Side-chain swaps in a nanobody against Dehydrogenase/reductase SDR family member 13

The target is Dehydrogenase/reductase SDR family member 13, from Gammaproteobacteria.

Target sequence: MNNFFSVAGKIAVVTGGSSGIGAMIARGFVENGVKTYITSRKLEQLEQTAAELSGLGECIAIQSDLSTMAGVDAFAEEMLKREPKIDILINNAGAAWGVKIRRHPC

Starting nanobody, numbered sequentially along the chain: QVQLQESGGGLVQAGGSLRLSCAASGRTSSIKQMGWFRQAPGKEREFVAAITLSGGRTYDADSVKGRFAISRDNAKNTVYLQMNSLKPEDTAVYYCAASEVFIPPLPANLYDYWGQGTQVTVSS

Here is the predicted structure of the unmutated complex.
């Protein structure tokens, strides 16, 4: 609710999380005990960031193309297989796709 | 689907070497990361080494650092574990694992596919 401890154990998704501000946001979550998924189109950057953050906590990196509806649907399907719900969504890659990824209660 | 087949296990004297192979078949283009785990009788499966297939980044457990080396041959869809300076405590069933995404290398439960295992026995 009002400090880092209140987010521990939650599950976050950071789009555009392989570089820049997205990677900094993802790092903050990982360091505070948030299981953090990062996604981007850039395979090499994704690999590098996943490696760095996995030294700090639980970071899983999924390559996706969120510029297409097929890519959004594929990413959402992959997330649902891995997590029944998502607590935090940070749409760093672009405003248009953040609303497509939703927490599934079951 | 992805199938993994380990080979190269066997009996070796302490100080000796073995090279394990893990050949992947099926939808191999989806694989991003592969690793080796081992399990001694009565113990939990433990991480040994991992490699990313695109960048070739490697990870080693502290217990094998400097003695074991993981490598890849993407053309053959195969990863290798070169095991040098073997010790009796390296005796275990060695399992190959694969993930379709980039994951922390140590937690076994994050890997999507597993081989059947190959026995490595190191005699004193």
């Amino acid at each position: 609710m009002n400090n880092f401890f209140s987010v521990a154990g939650k599950i976050a998704v950071v789009t555009g999380g392989s570089s820049g501000i997205g990677a900094m946001i993802a790092r903050g979550f990982v360091e505070n005990g948030v299981k953090t998924y990062i996604t981007s189109r850039k395979l090499e950057q994704l690999e590098q960031t996943a490696a760095e953050l996995s030294g700090l906590g639980e970071c899983i990196a999924i390559q996706s193309d969120l510029s297409t509806m097929a890519g959004v649907d594929a990413f959402a399907e992959e997330m649902l297989k891995r997590e029944p719900k998502i607590d935090i969504l940070i749409n760093n890659a672009g405003a248009a796709w953040g609303v497509k990824i939703r927490r599934h209660p079951c | 689907q992805v199938q993994l087949q380990e080979s190269g296990g066997g009996l070796v004297q302490a100080g000796g070497s073995l090279r394990l192979s893990c050949a992947a078949s099926g939808r191999t283009s989806s694989i991003k990361q592969m690793g080796w785990f081992r399990q001694a009788p009565g113990k939990e499966r433990e991480f040994v080494a991992a490699i990313t297939l695109s960048g070739g980044r490697t990870y080693d457990a502290d217990s094998v650092k400097g003695r074991f080396a993981i490598s890849r041959d993407n053309a053959k869809n195969t990863v290798y574990l070169q095991m040098n300076s073997l010790k009796p405590e390296d005796t275990a069933v060695y399992y190959c694992a694969a993930s379709e995404v980039f994951i922390p290398p140590l937690p076994a439960n994050l890997y999507d596919y597993w081989g059947q295992g190959t026995q490595v026995t190191v005699s004193s």

Every structure and binding outcome described here is a computational prediction, not a measurement.

The binder's G55, in CDR2, hydrogen-bonds through its backbone to the target's E47. What does G55D do? It is predicted to bind far worse than the starting design, our first reference. No reliable pose emerges, probably because the added carboxylate repels that of E47.

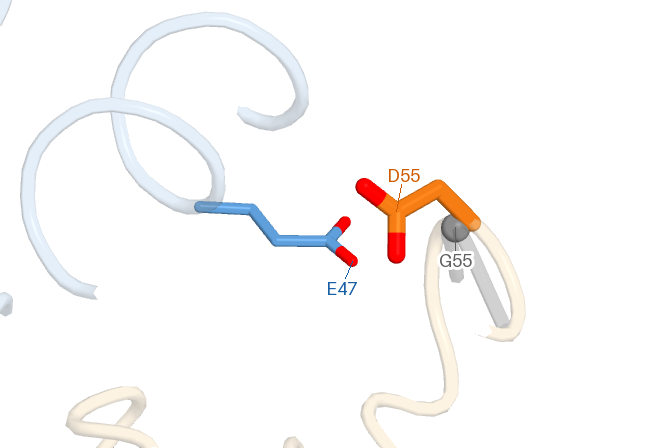
G55D laid onto the reference pose near the target's E47, with the old side chain gray, the new one orange and target residues blue. Only one of the repeated predictions is pictured each time, with dashes for its possible hydrogen bonds; some don't hold up in repeat predictions, and the text doesn't count them.

The binder's S54 lies against the target's L43 and hydrogen-bonds to E47, while I103 in CDR3 rests on the target's I60. How do S54I and I103V fare together? The modelled interaction gets much weaker, with no dependable placement. Losing a hydroxyl or shortening a greasy side chain could each be responsible.

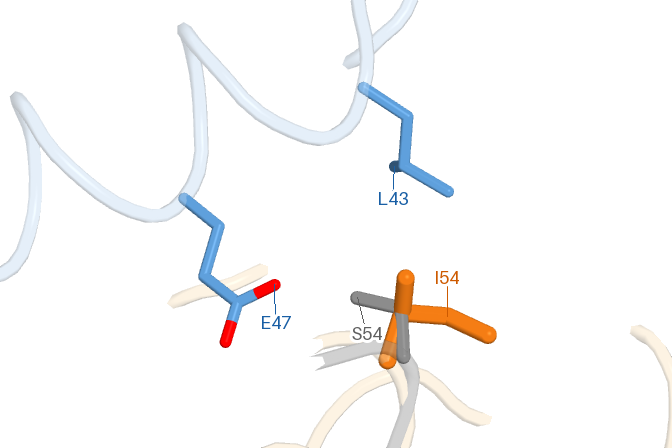
S54I laid onto the reference pose beside the target's L43 and E47.

In CDR3, P104 nestles against the target's S54 and C59. What happens with P104V? The predicted effect is strongly negative, and the binder's position becomes uncertain. Valine is similar in size, so what matters may be the way proline's ring restrains the loop.

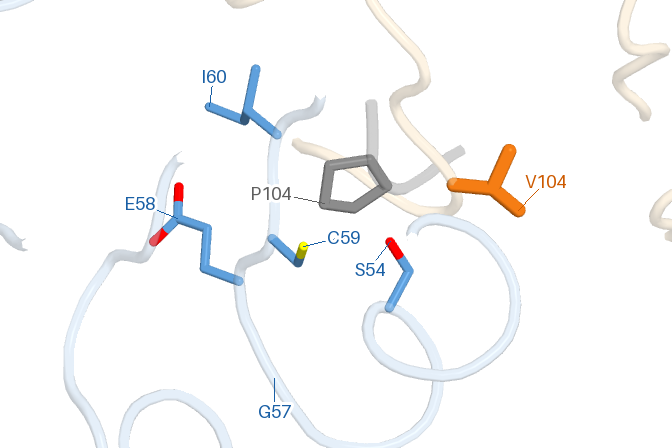
P104V laid onto the reference pose near the target's S54 and C59.

Back at the binder's G55, whose backbone meets the target's E47, what about G55S? This variant is predicted to bind better and becomes the reference. Serine hydrogen-bonds to E47, and the binder's R57 gains a salt bridge to it, although the binder's S54 lets go of L43 and E47. A small, neutral donor plausibly suits this acidic spot.

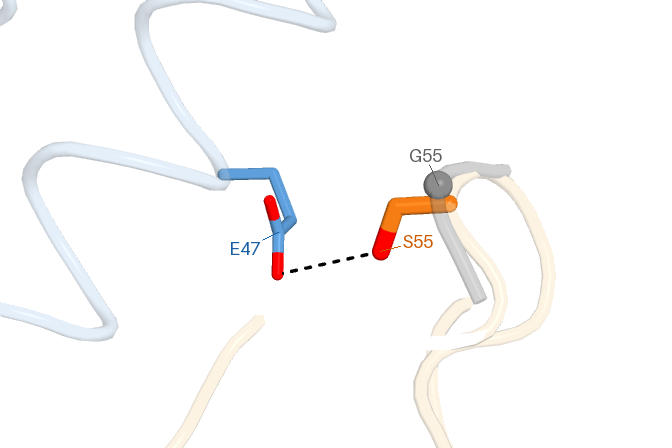
G55S next to the target's E47.

F102 in CDR3 lies across the target's L43, L46, E47 and A61, and forms a backbone-to-backbone hydrogen bond with A61. What follows from F102V? The swap is expected to hurt badly. No convincing complex forms, presumably because valine cannot cover the largely nonpolar patch that the ring spans.

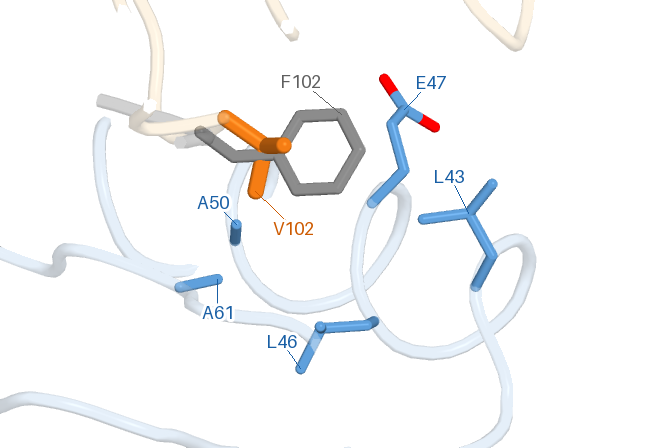
F102V laid onto the reference pose among the target's L43, L46, E47 and A61.

The binder's K32, in CDR1, leans on the target's L43, and D112 in CDR3 forms a salt bridge with the target's R82. How does K32Q with D112Y compare? It is predicted to bind far worse, without a trustworthy pose. Losing the charge pair is a plausible cause, but the lysine swap may contribute too.

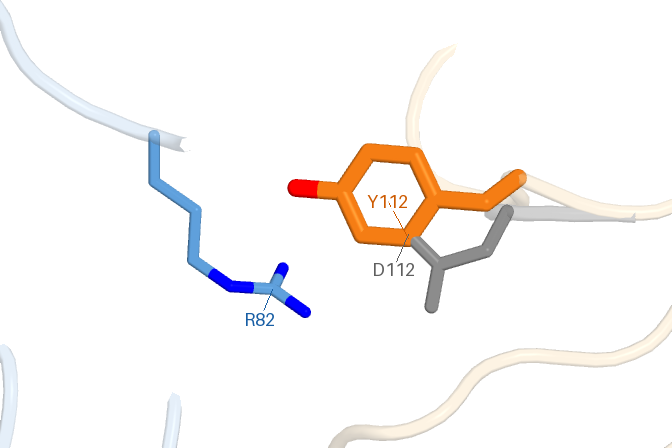
D112Y laid onto the reference pose near the target's R82.

The binder's V101 contacts the target's I62 and R82, next to F102 on its patch around L43 and A61. What if V101D and F102N come together? The modelled interaction weakens sharply and the docking is unresolved. Both swaps put polar groups against nonpolar surface, which probably costs water contacts without replacing the packing.

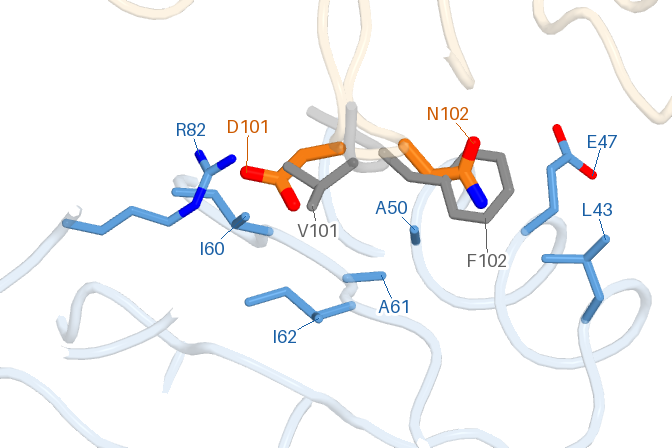
V101D and F102N laid onto the reference pose near the target's L43, A61, I62 and R82.

In CDR2, R57 pairs with the target's E47 and rests on A51, while the binder's Y59 only grazes those residues. What is the effect of R57I with Y59R? The variant is far inferior by the score, and no firm pose is found. The salt bridge from position 57 is no longer possible, but the blame cannot be divided between the swaps.

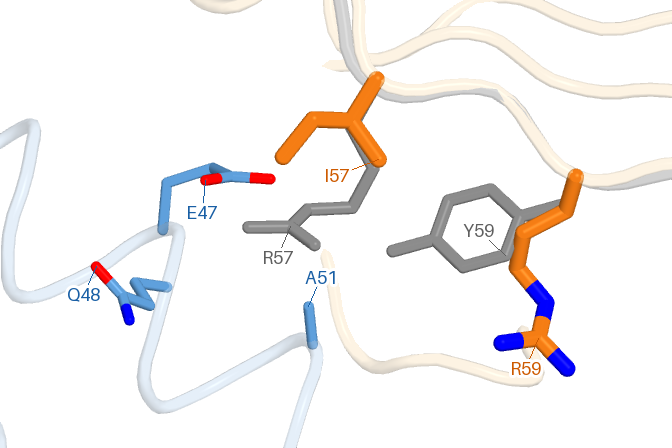
R57I and Y59R laid onto the reference pose near the target's E47, Q48 and A51.

What about F102I, at the binder position that covers the target's L43, L46, E47 and A61? It too is predicted to bind far worse, with no settled placement. Isoleucine is larger than valine and thoroughly hydrophobic, so the patch seems to need the reach or flat shape of the ring.

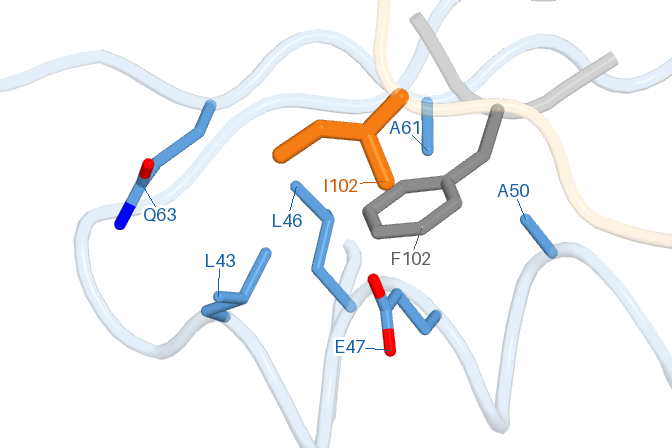
F102I among the target's L43, L46, E47 and A61.

In CDR3, E100 sits close to the target's like-charged E78, and P107 has no lasting target contact. What do E100P and P107R do together? The predicted effect is positive, and both enter the reference. P100 only brushes the target's E78 and R82, while R107 forms a salt bridge with its E58. Elsewhere, the binder's S54 regains its hydrogen bond to E47, R57 loses its salt bridge, and F102 slips off L46. Relieved repulsion and the new charge pair may both contribute, and neither is tested alone.

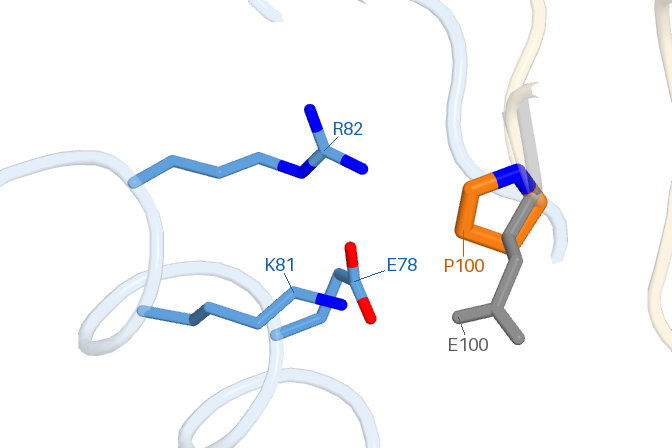
E100P near the target's E78, K81 and R82.

The binder's I103 rests on the target's I60. How does I103P fare? The modelled interaction gets weaker. Proline makes only glancing contact with the target's C59 and I60, and the neighboring P104 loses touch with the target's S54. The compact ring probably lacks isoleucine's reach and may also bend the loop.

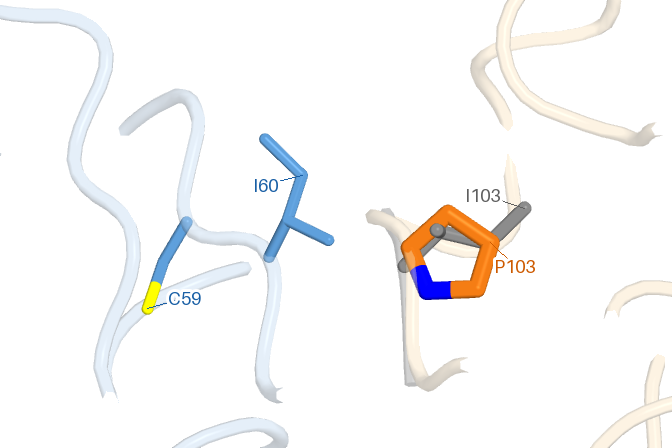
I103P beside the target's C59 and I60.

L106 in CDR3 makes no consistent contact with the target. Does L106G change anything? Predicted binding stays about the same, and the reference is kept. Glycine makes no regular contact either, suggesting that this side chain contributes little to the interface.

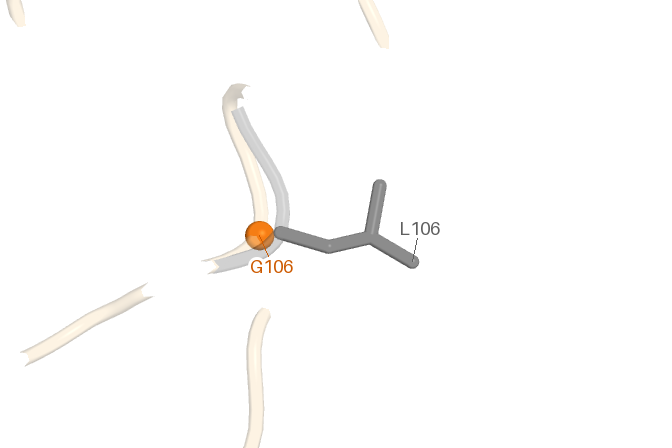
L106G, with no target residue close enough to be drawn.

The binder's P100 lightly touches the target's E78 and R82. What comes of P100L? The predicted effect is neutral, so proline stays. Leucine merely skims R82. Any benefit from replacing the original glutamate therefore seems more likely to come from removing its charge than from proline's rigidity.

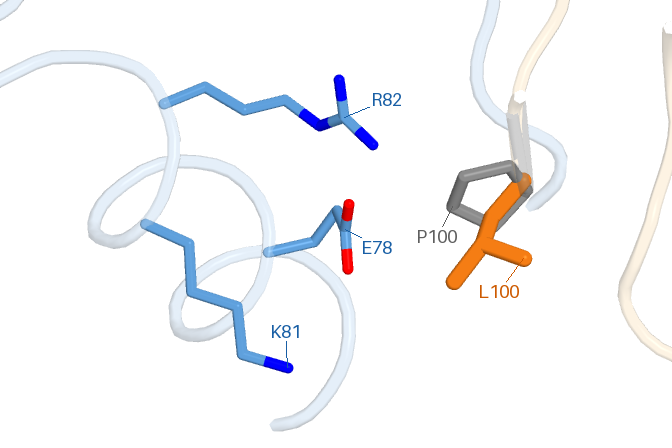
P100L near the target's E78, K81 and R82.

The binder's R57 now hydrogen-bonds to the target's Q48 and lies on A51. What does R57L do? The variant is about level with the reference by the score and is not adopted. Leucine settles against the target's E47, and the binder's S55 gains a backbone hydrogen bond to that residue. These may offset the lost contacts, so a positive charge appears dispensable here.

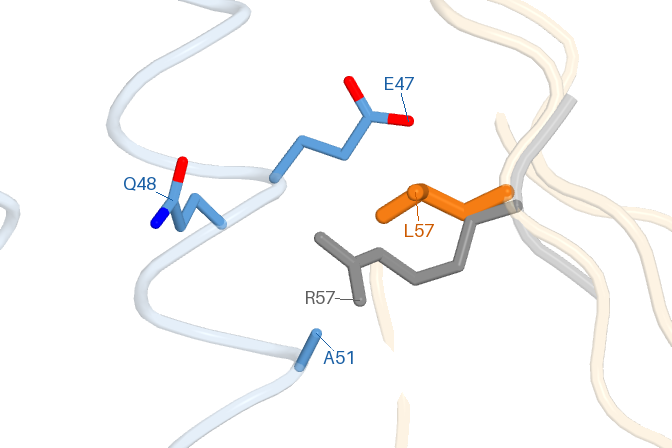
R57L near the target's E47, Q48 and A51.

The binder's F102 sits on the target's L43, E47 and A61, and R107 pairs with the target's E58. What happens with F102R and R107H together? They are expected to hurt greatly, and the pose becomes unreliable. Arginine brings charge to a greasy patch, while histidine is shorter than arginine and mostly neutral. Losing the ring may be enough, given the earlier single swaps at 102.

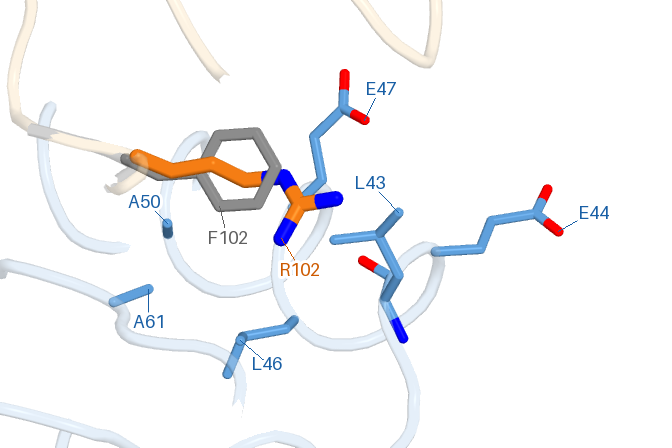
F102R laid onto the reference pose among the target's L43, E47 and A61.

S99 in CDR3 makes only faint contact with the target's R82. How does S99E turn out? It is predicted to bind far worse, with no credible pose, despite the positive charge nearby. The contacts do not explain this, though a larger, charged side chain might disturb the base of the loop.

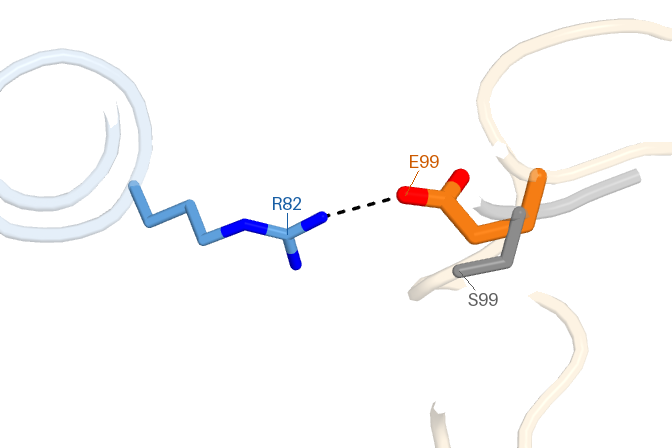
S99E near the target's R82.

The binder's S55 hydrogen-bonds to the target's E47. What if S55G restores the original residue? The modelled interaction is essentially unchanged, and serine is retained. Glycine bonds to E47 through its backbone, F102 regains the target's L46, and V101 loses its contact with R82. Serine's earlier advantage thus seems to depend on the rest of the design.

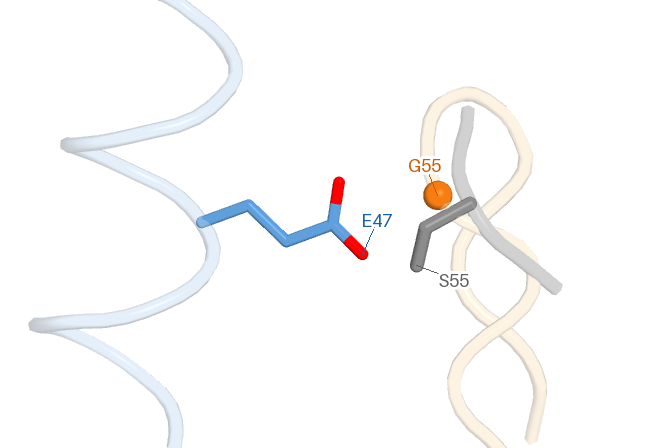
S55G next to the target's E47.

With the binder's S55 bonded to the target's E47, and R57 meeting Q48 and A51, how do S55T and R57K compare? The predicted effect is strongly negative. Threonine keeps the hydrogen bond and presses against E47, whereas lysine hardly reaches E47 and A51. The extra methyl may crowd the turn, or lysine may supply too little contact, but the pair leaves this open.

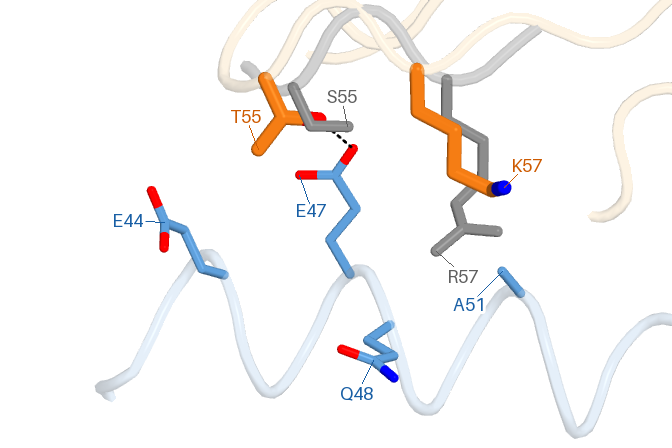
S55T and R57K near the target's E47, Q48 and A51.

The binder's S54 hydrogen-bonds to the target's E47, and V101 sits among the target's I60, I62, E78 and R82. What is the result of S54D with V101I? The variant is predicted to bind far worse and yields no clear pose. Aspartate probably repels E47, as suspected at position 55, although the bulkier isoleucine could also crowd its site.

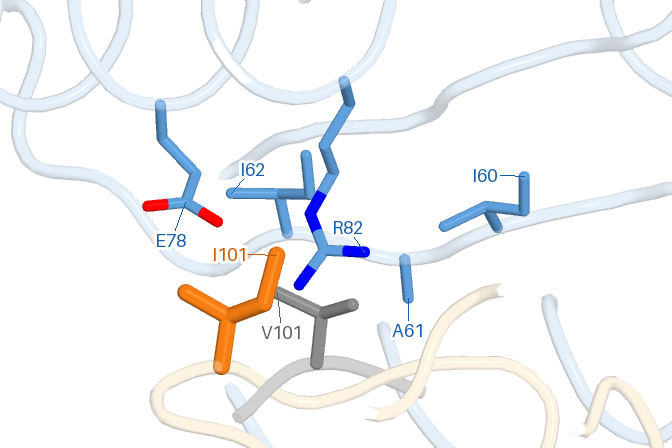
V101I laid onto the reference pose among the target's I60, I62, E78 and R82.

The best design overall carries G55S, E100P and P107R. It is predicted to bind far better than the start, with moderate confidence in the modelled interface.

Final sequence: QVQLQESGGGLVQAGGSLRLSCAASGRTSSIKQMGWFRQAPGKEREFVAAITLSSGRTYDADSVKGRFAISRDNAKNTVYLQMNSLKPEDTAVYYCAASPVFIPPLRANLYDYWGQGTQVTVSS

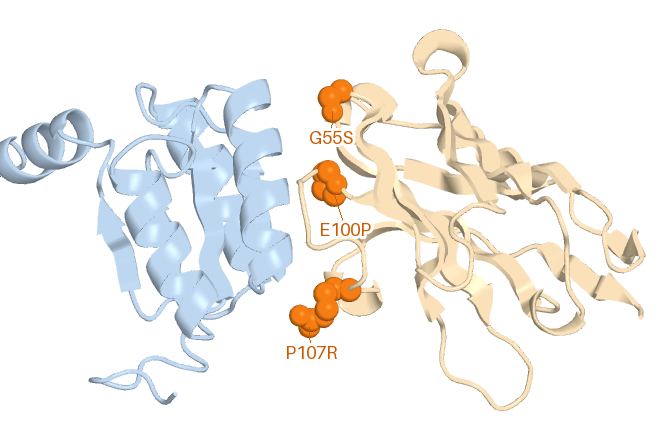
The whole final complex, with the target pale blue, the binder pale orange and the side chains that differ from the start as orange spheres.

The predictions favor a binder whose CDR3 lays nonpolar side chains along the target's strand from E58 to I62 and the neighboring helix. Phenylalanine at 102 is the clearest preference, covering the target's L43 and A61 while its backbone bonds to A61. Isoleucine at 103 and proline at 104 are also favored, with V101 and L110 adding packing around the target's I60.

In CDR2, the models favor small, neutral hydrogen-bond donors around the target's E47: threonine at 52, serine at 54, and serine or glycine at 55. At the edges they favor complementary charges, with the binder's R107 facing E58, D112 facing R82, and an uncharged residue at 100 near E78, though this evidence comes from paired swaps. Binder position 57 accepts leucine as well as arginine, and 106 tolerates glycine. The changes to avoid are acids beside the target's E47, glutamate at binder position 99, smaller aliphatic or polar replacements for F102, and swaps that disturb the packing at 103 and 104.